Client: The target is small ribosomal subunit protein uS19 from Pelobacter propionicus.

Target sequence: MARSIKKGPFIDEHLAKKVLAEGPNSKKIIKTWSRRSTITPDFIGLSFAVHNGRKFVPVYVTENMVGHKLGEFSPTRTFHGHAADRKSKAKR

Starting antibody Fv, numbered sequentially along each chain: VH: QVQLVQSGAEVKKPGASVKVSCKAFGYTFTGNDMHWVRQAPGQGLEWVGWILPSRGKTNYAQKFQGRVTMTRDTSISTAYMELSRLRSDDTAVYYCARTLEGTTALGIWGQGTMVTVSS VL: DIQMTQSPSSVSASVGDRVTIACRASESDILFLNWYQQRPGKAPQLLIYAVDNLESGVPSRFSGSGSGTDFTLTINSLQPEDFATYYCQQGTSSPSTFGGGTKLEIK

Folding the sequences together gives this model.
């Protein structure tokens, strides 16, 4: 498999395949450790369980999350109740 | 402040259609999913479907497939739900609700629109 | 579709009591289990999202727990404003589904 120079955002290949196999009507939660992968438009409407080193954190992808990394929504620090709201508070 | 304001109550006869509007204020309308949930008098909550306002994509509960159409007009930050071939058991309050970012939880609700279907 | 079974359908309790409300899913791996409060004549309000995360502005006497198929909403030290109907909701898979509701009444 030829690996071209990746000039765009990084996406783990295994994750990209799972995402492309799903549609916005998917019933499946995609489990992943790929906190470093960038959210693309193909992610919109999909649900992920993103591992933060301790547990899987559920992440549902909306339009305004495109371009961010999955790990931004699965923080590694202990946090109660406000991680998504803190990020969305600036964008509301 | 973030809020959703819905169109007023409707009285319809069986066989007619109704179109409920939901205008969004205080956030980027295309940034979050919009859901529709109904509640018949004295009954629980029933999910109707959602629309992705940025892309116009929809997902409907099977019960409503073929009778419901969800649309939006991004220029006026407004979502719509149209339900056709109304029956008396479609009598309900219809809510629009927006998700919290990064979740599927419905954090912002419209005030509800009562749709009464009677002959 | 994922069925959500909520119990009890109603409960009578006094101010100051501790109440638990159960929600069972017909399938496992429910990560987006949400809880709502609805007062008579009002739209539902989000209390808890993703099992155990308290929504902003919700009093700390509310808590959520559970995993797999079994989930619980707990209200410690009931207040007069807590007498309402409570719904669980799974948002993990489409279509999203709600439990049948639990009406909490003053004893």
């Amino acid at each position: 498999m030829a690996r071209s120079i990746k000039k765009g955002p990084f996406i783990d290949e295994h994750l990209a395949k799972k995402v492309l196999a799903e549609g916005p009507n998917s019933k499946k939660i995609i489990k992943t450790w790929s906190r470093r992968s960038t959210i693309t438009p193909d992610f919109i409407g999909l649900s992920f369980a993103v591992h933060n080193g301790r547990k899987f954190v559920p992440v549902y992808v909306t339009e305004n999350m495109v371009g961010h990394k999955l790990g931004e929504f699965s923080p590694t620090r202990t946090f109660h109740g406000h991680a998504a709201d803190r990020k969305s508070k600036a964008k509301r | 402040q973030v809020q959703l304001v819905q169109s007023g109550a409707e009285v319809k006869k069986p066989g007619a259609s109704v179109k409920v509007s939901c205008k969004a204020f205080g956030y980027t309308f295309t940034g979050n999913d919009m859901h529709w949930v109904r509640q018949a008098p004295g009954q629980g909550l029933e999910w109707v479907g959602w629309i992705l306002p940025s892309r116009g994509k929809t997902n409907y509960a099977q019960k409503f497939q073929g009778r419901v159409t969800m649309t939006r007009d991004t220029s006026i930050s407004t979502a719509y739900m149209e339900l056709s071939r109304l029956r008396s058991d479609d009598t309900a309050v219809y809510y629009c609700a927006r998700t919290l970012e990064g979740t599927t939880a419905l954090g912002i609700w419209g005030q509800g629109t009562m749709v009464t279907v009677s002959s | 579709d994922i069925q959500m079974t909520q119990s009890p359908s109603s409960v009578s309790a006094s101010v100051g009591d501790r109440v638990t409300i159960a929600c069972r899913a017909s399938e496992s791996d429910i990560l987006f289990l949400n809880w709502y409060q609805q007062r008579p004549g009002k739209a539902p309000q989000l209390l808890i999202y993703a099992v155990d995360n308290l929504e902003s502005g919700v009093p700390s006497r509310f808590s959520g727990s559970g995993s797999g198929t079994d989930f619980t909403l707990t209200i410690n030290s009931l207040q007069p404003e807590d007498f309402a109907t409570y719904y669980c909701q799974q948002g993990t898979s489409s279509p999203s589904t709600f439990g049948g509701g639990t009406k909490l009444e003053i004893k």

Consultant: All structures and binding outcomes here are computed predictions, not measurements.

Client: In the first trial, is heavy T103D + light L31M an upgrade?

Consultant: Yes, a predicted upgrade, and it becomes the parent sequence. Light L31 rests against target I29 and P58; the longer, flexible methionine also reaches target A49 and F56 as the pose shifts. Heavy 103 only grazes target Y60 either way. Fuller coverage of the hydrophobic patch may explain the gain, though neither change is tested alone.

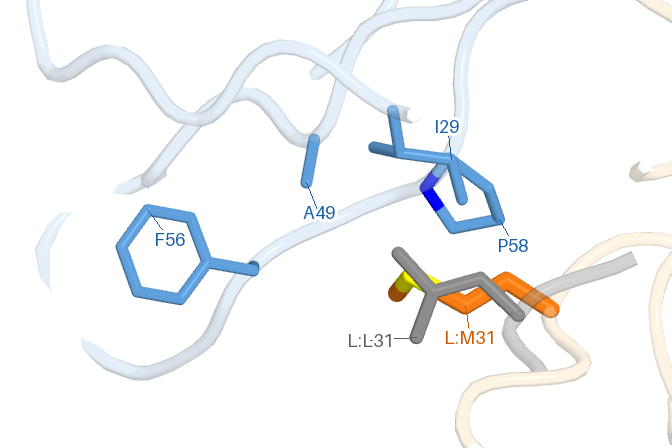
Light L31M near target I29, A49, F56 and P58, with the old side chain gray, the new orange and target residues blue. In every panel, a dashed line is a polar contact in that particular model; a bond that most other predictions lack is treated as absent in the text.

Client: Does heavy K57S + heavy D103N lose affinity?

Consultant: No, predicted affinity is about the same, and the parent sequence stays. The pose shifts and heavy 57 loses a faint touch on target P24, while heavy 103 still brushes target Y60. Neither charge appears essential.

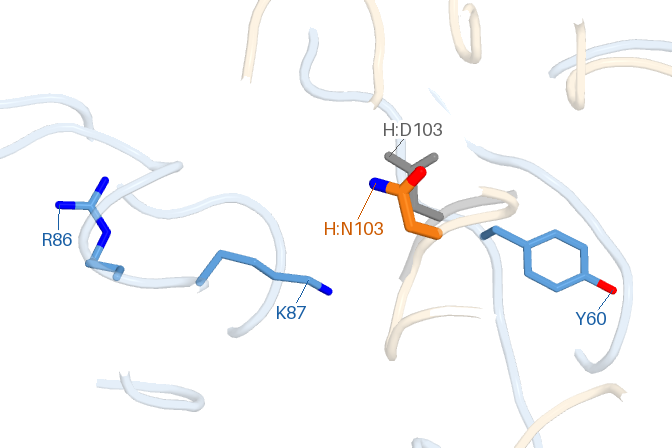
Heavy D103N with target Y60, R86 and K87.

Client: Would heavy R98T + heavy L100A be worth keeping?

Consultant: No, modelled binding declines. Before and after, heavy 98 has no stable target contact and heavy 100 only skims target T62, so the contacts don't explain the drop.

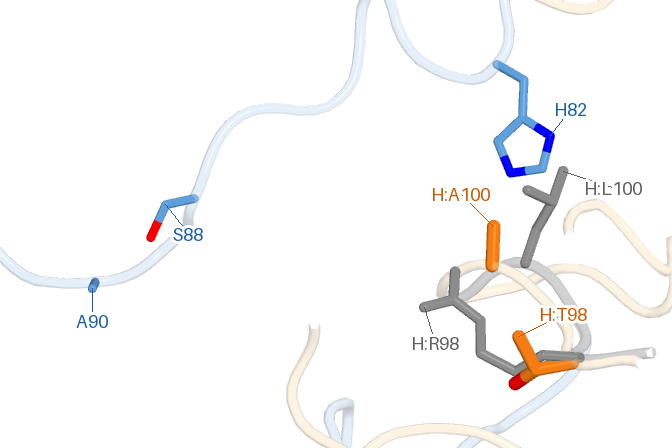
Heavy R98T + heavy L100A with target H82, S88 and A90.

Client: Is heavy N32Y + light S94P an upgrade?

Consultant: Yes, a computed upgrade, and both changes carry forward. Heavy N32 hardly reaches target N64, whereas the larger tyrosine lies against it and forms a hydrogen bond. Heavy E101 also gains target F73, while light 94 still just grazes target K27. Tyrosine's reach may help, but so might proline stiffening its loop.

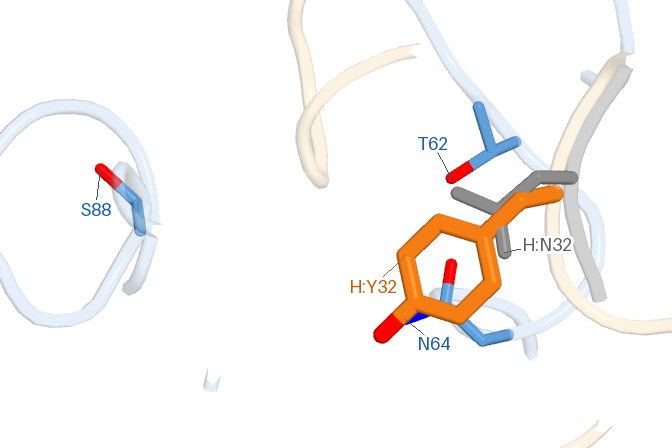
Heavy N32Y with target T62, N64 and S88.

Client: Does heavy S54R + heavy T99E lose affinity?

Consultant: Yes, predicted affinity falls sharply. In the parent sequence, heavy S54 hydrogen-bonds to target E63 and heavy T99 lightly touches target T62. Arginine might seem a natural partner for that glutamate, but the variant has no reliable pose from which to read new contacts.

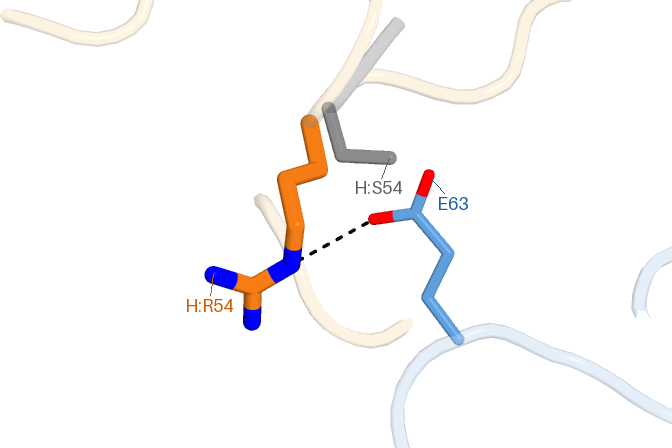
Heavy S54R with target E63.

Client: Would heavy L100Y + light S56E be worth adopting?

Consultant: No, binding is expected to decline. Heavy 100 stays at the fringe, brushing target T62 and K91 and trading target A90 for R92. Light 56 makes no lasting contact either way. Light F32 loses target S47, a possible indirect cost.

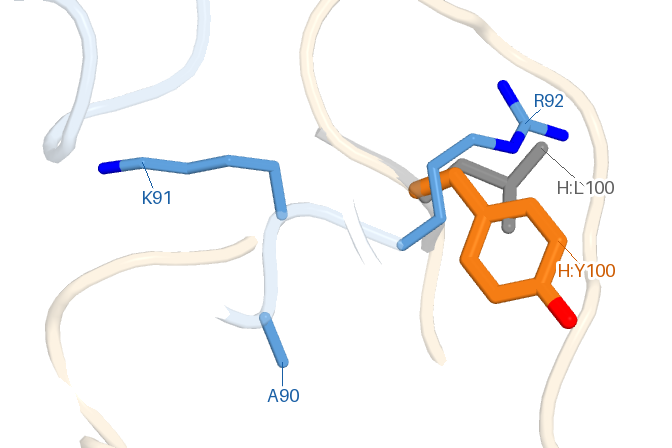
Heavy L100Y with target A90, K91 and R92.

Client: Is light D29L + light S56L an upgrade?

Consultant: No, a predicted downgrade. Neither leucine finds a hydrophobic seat on the target: light 29 still only skims target I29, and light 56 remains unengaged. Light E55 even gains a salt bridge to target R92, so the contacts leave the decline unexplained.

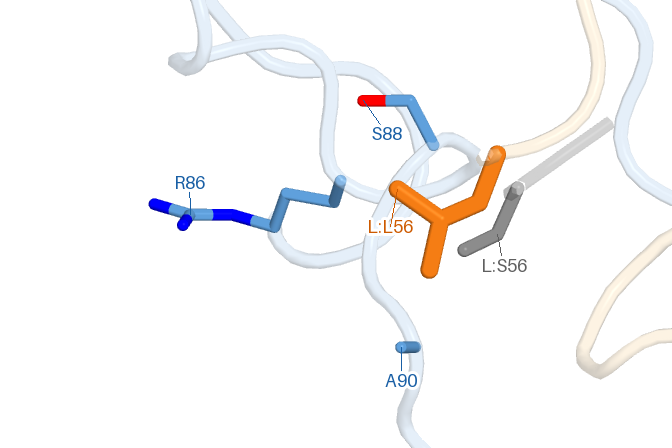
Light S56L with target R86, S88 and A90.

Client: Does heavy G31N + light E55A lose affinity?

Consultant: Yes, the computed loss is large. Heavy G31 makes backbone hydrogen bonds with target E63 and N64; asparagine merely leans on the latter. Alanine removes the salt bridge from light E55 to target K91. The pose shifts, and heavy Y32 lets go of target N64. Either lost attachment could be responsible.

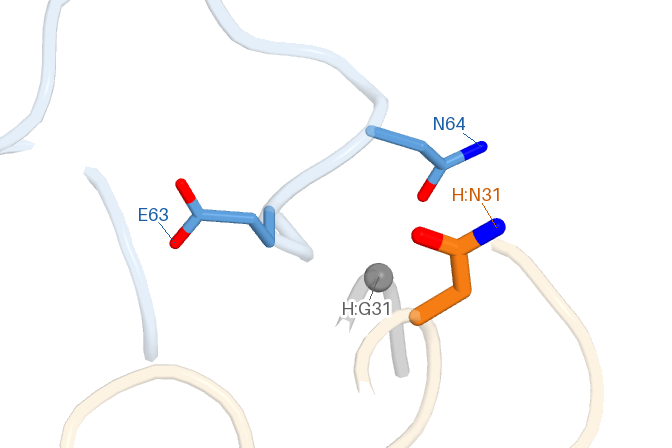
Heavy G31N with target E63 and N64.

Client: Would heavy T99N + light T92N be worth keeping?

Consultant: Yes, modelled binding improves, making this the parent sequence. Heavy 99 now grazes target Y60 as well as T62, and light 92 trades close contact with target I29 for glancing ones with target K27, I29 and S47. The benefit may be indirect: heavy G31 swaps its bond with target E63 for one with T62, heavy E101 gains target A90, and light F32 gains target I29.

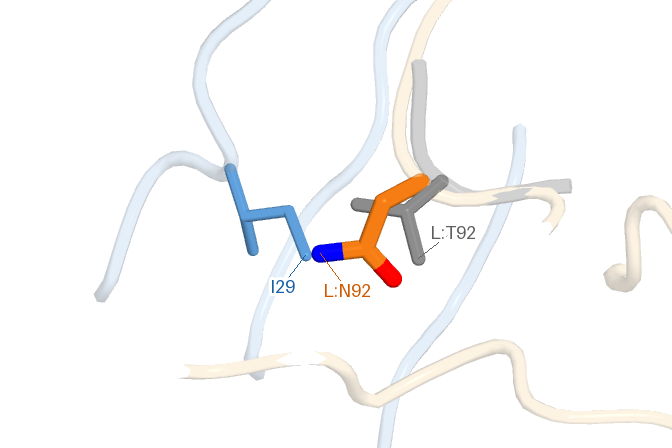
Light T92N with target I29.

Client: Is heavy G102L + light M31F an upgrade?

Consultant: No, a large predicted downgrade. Heavy 102 keeps its backbone bond to target Y60 and adds contacts including target M65 and F73, while light F31 meets the same residues as methionine. But the pose shifts, and heavy G31 and Y32 lose their hydrogen bonds to target N64. The added bulk may pry that loop away.

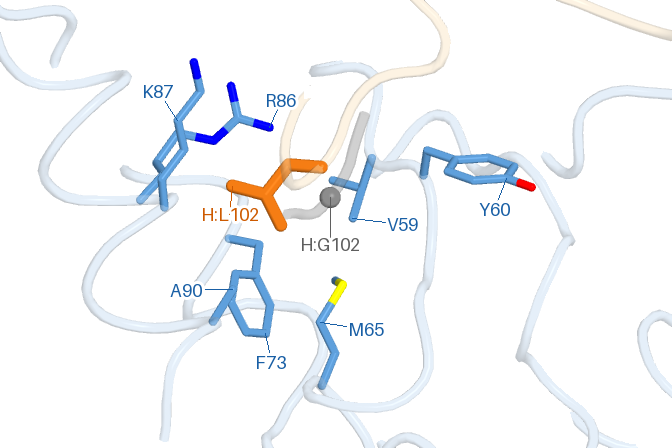
Heavy G102L with target Y60, M65, F73, R86, K87 and A90.

Client: Does heavy S54K + heavy G102E lose affinity?

Consultant: Yes, a steep loss is predicted. Lysine replaces serine's hydrogen bond to target E63 with a salt bridge, and heavy E102 reaches target M65 and F73. Meanwhile heavy E101 loses target M65 and its bond to target N64, suggesting that the new glutamate crowds its neighbor.

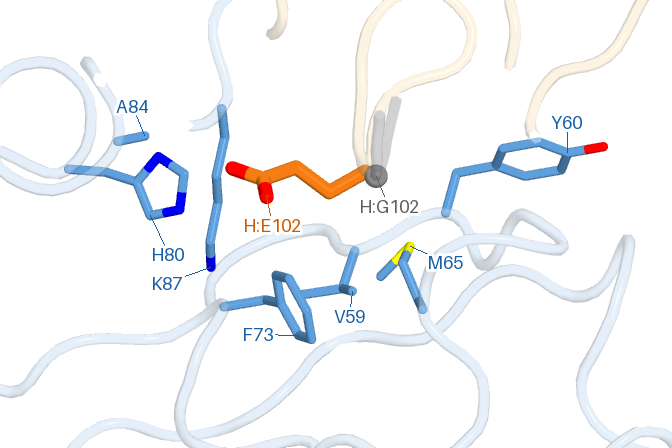
Heavy G102E with target V59, Y60, M65 and F73.

Client: Would light F32Y + light Y49W be worth adopting?

Consultant: No, computed binding declines. Light Y32 keeps phenylalanine's contacts and adds hydrogen bonds to the backbone of target F48 and V59. However, light 49 loses target K91, and heavy E101 loses target F73. These losses may outweigh the new bonds.

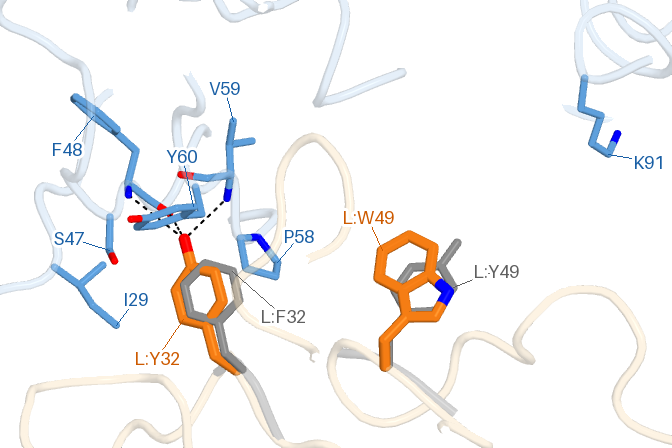
Light F32Y + light Y49W with target F48, V59, Y60 and K91.

Client: Is light F32I + light E55A an upgrade?

Consultant: No, a severe downgrade in the predictions. The light F32 ring spans target I29, S47, P58, V59 and Y60; isoleucine retains only target I29 and P58, and the pose shifts. Light 55 trades a faint touch on target R92 for one on D85. A branched side chain probably covers this surface poorly, though light E55A also features in an earlier large loss.

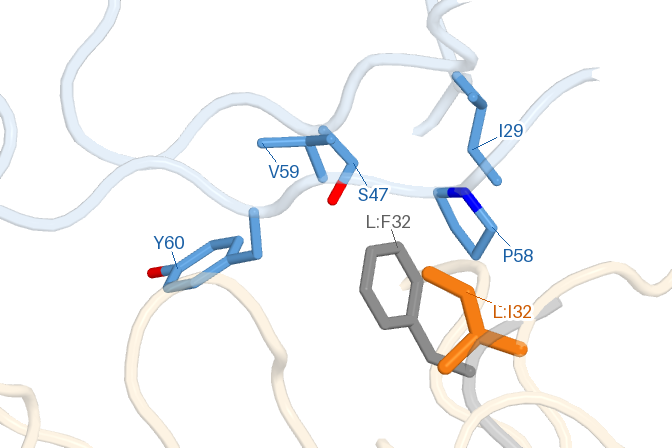
Light F32I with target I29, S47, P58, V59 and Y60.

Client: Does heavy S54N + heavy R98F lose affinity?

Consultant: Yes, modelled affinity drops greatly. Asparagine preserves the hydrogen bond to target E63, and heavy 98 goes from grazing target R92 to resting on A90. Heavy E101 loses target A90 and light Y49 loses target K91, so phenylalanine may disturb how the target's tail sits.

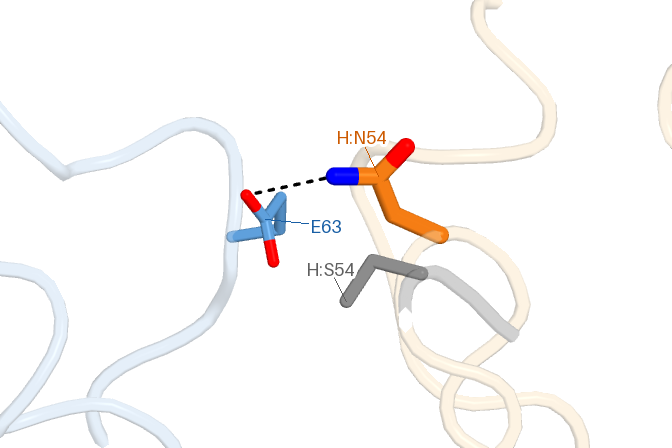
Heavy S54N with target E63.

Client: Would heavy D103T + light F32M be worth keeping?

Consultant: No, predicted binding weakens. Methionine holds target P58, V59 and Y60 but gives up I29 and S47, and the pose shifts. Heavy 103 still skims target Y60. This again suggests that a broad ring suits light 32.

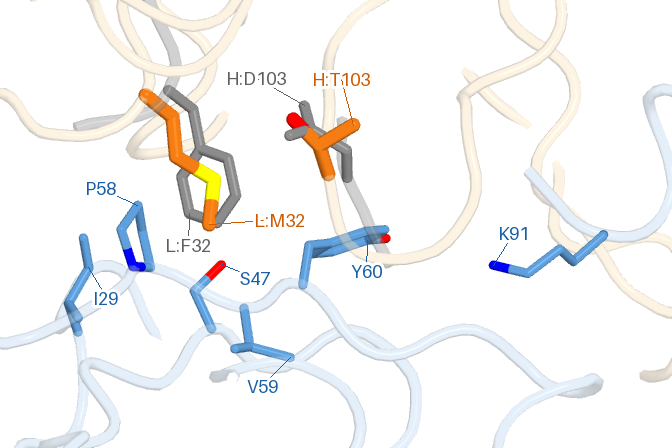
Heavy D103T + light F32M with target I29, S47, P58, V59 and Y60.

Client: Is heavy Y32N + heavy G102S an upgrade?

Consultant: No, more of a predicted sidegrade, so the parent sequence stands. Heavy 32 loses its hydrogen bonds to target N64 and R92, while serine keeps the backbone bond to target Y60 and adds target M65 and F73. The effects may cancel, or both may be small.

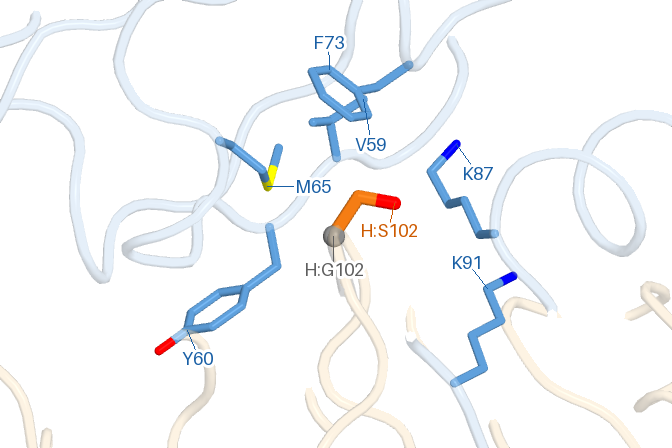
Heavy G102S with target V59, Y60, M65 and F73.

Client: Does heavy L100P + heavy D103S lose affinity?

Consultant: Yes, computed affinity falls. Heavy 100 moves its slight contact from target K91 to T62, and heavy 103 still brushes target Y60. Heavy E101 loses target A90 and light Y49 loses target K91, perhaps because proline reshapes the heavy loop.

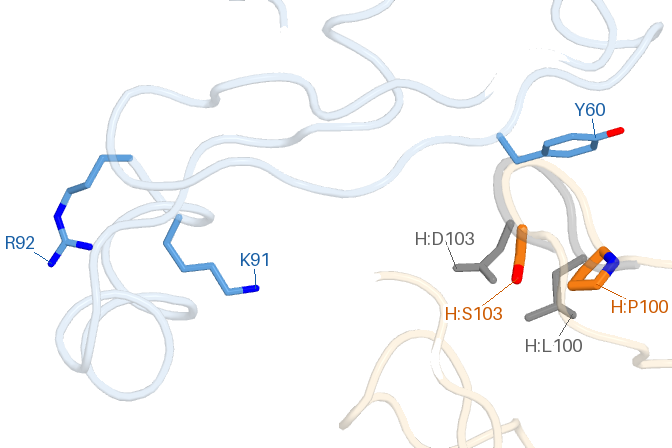
Heavy L100P + heavy D103S with target Y60, K91 and R92.

Client: Would heavy D33E + heavy D103T be worth adopting?

Consultant: No, binding is predicted to decline. Heavy 33 still hydrogen-bonds to target Y60, and heavy 103 remains marginal. Yet light M31 loses target F56 and light F32 loses target I29, so glutamate's extra length may subtly alter the fit.

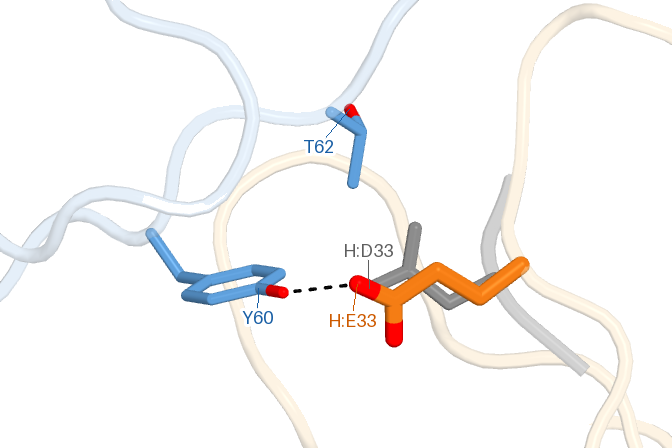
Heavy D33E with target Y60 and T62.

Client: Which design comes out best?

Consultant: The one carrying heavy N32Y + T99N + T103D and light L31M + T92N + S94P. It is predicted to bind far better than the start, with a confidently modelled interface.

Its sequence: VH: QVQLVQSGAEVKKPGASVKVSCKAFGYTFTGYDMHWVRQAPGQGLEWVGWILPSRGKTNYAQKFQGRVTMTRDTSISTAYMELSRLRSDDTAVYYCARNLEGDTALGIWGQGTMVTVSS VL: DIQMTQSPSSVSASVGDRVTIACRASESDIMFLNWYQQRPGKAPQLLIYAVDNLESGVPSRFSGSGSGTDFTLTINSLQPEDFATYYCQQGNSPPSTFGGGTKLEIK

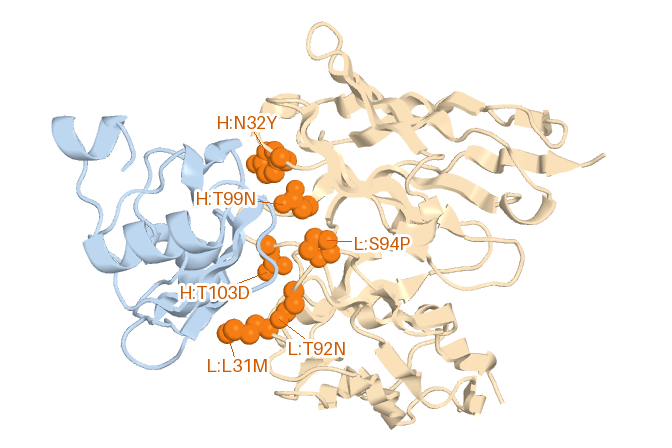
The whole final complex, with the target pale blue, the binder pale orange and side chains that differ from the start as orange spheres.

Client: What does this target want from a binder?

Consultant: The predictions favor hydrophobic cover over target I29 and the strand surface around P58, with flexible methionine at light 31 and aromatic phenylalanine at light 32. Target Y60 is held by a short acid at heavy 33, by heavy T104 and by the backbone of heavy 102, where glycine or perhaps serine fits.

Along target T62 to M65, they favor hydrogen bonding from glycine at heavy 31, a small serine at heavy 54 and glutamate at heavy 101. Heavy Y32 joins in but appears replaceable. At the edges, light Y49 meets target K91 and light S93 meets target K27.

They disfavor bulk at heavy 102, losing the ring at light 32, and the replacements tried for heavy G31, S54, R98 and L100 and light E55, although paired changes leave individual blame uncertain. Above all, they favor keeping the existing hydrogen bonds and hydrophobic cover over adding contacts at their expense.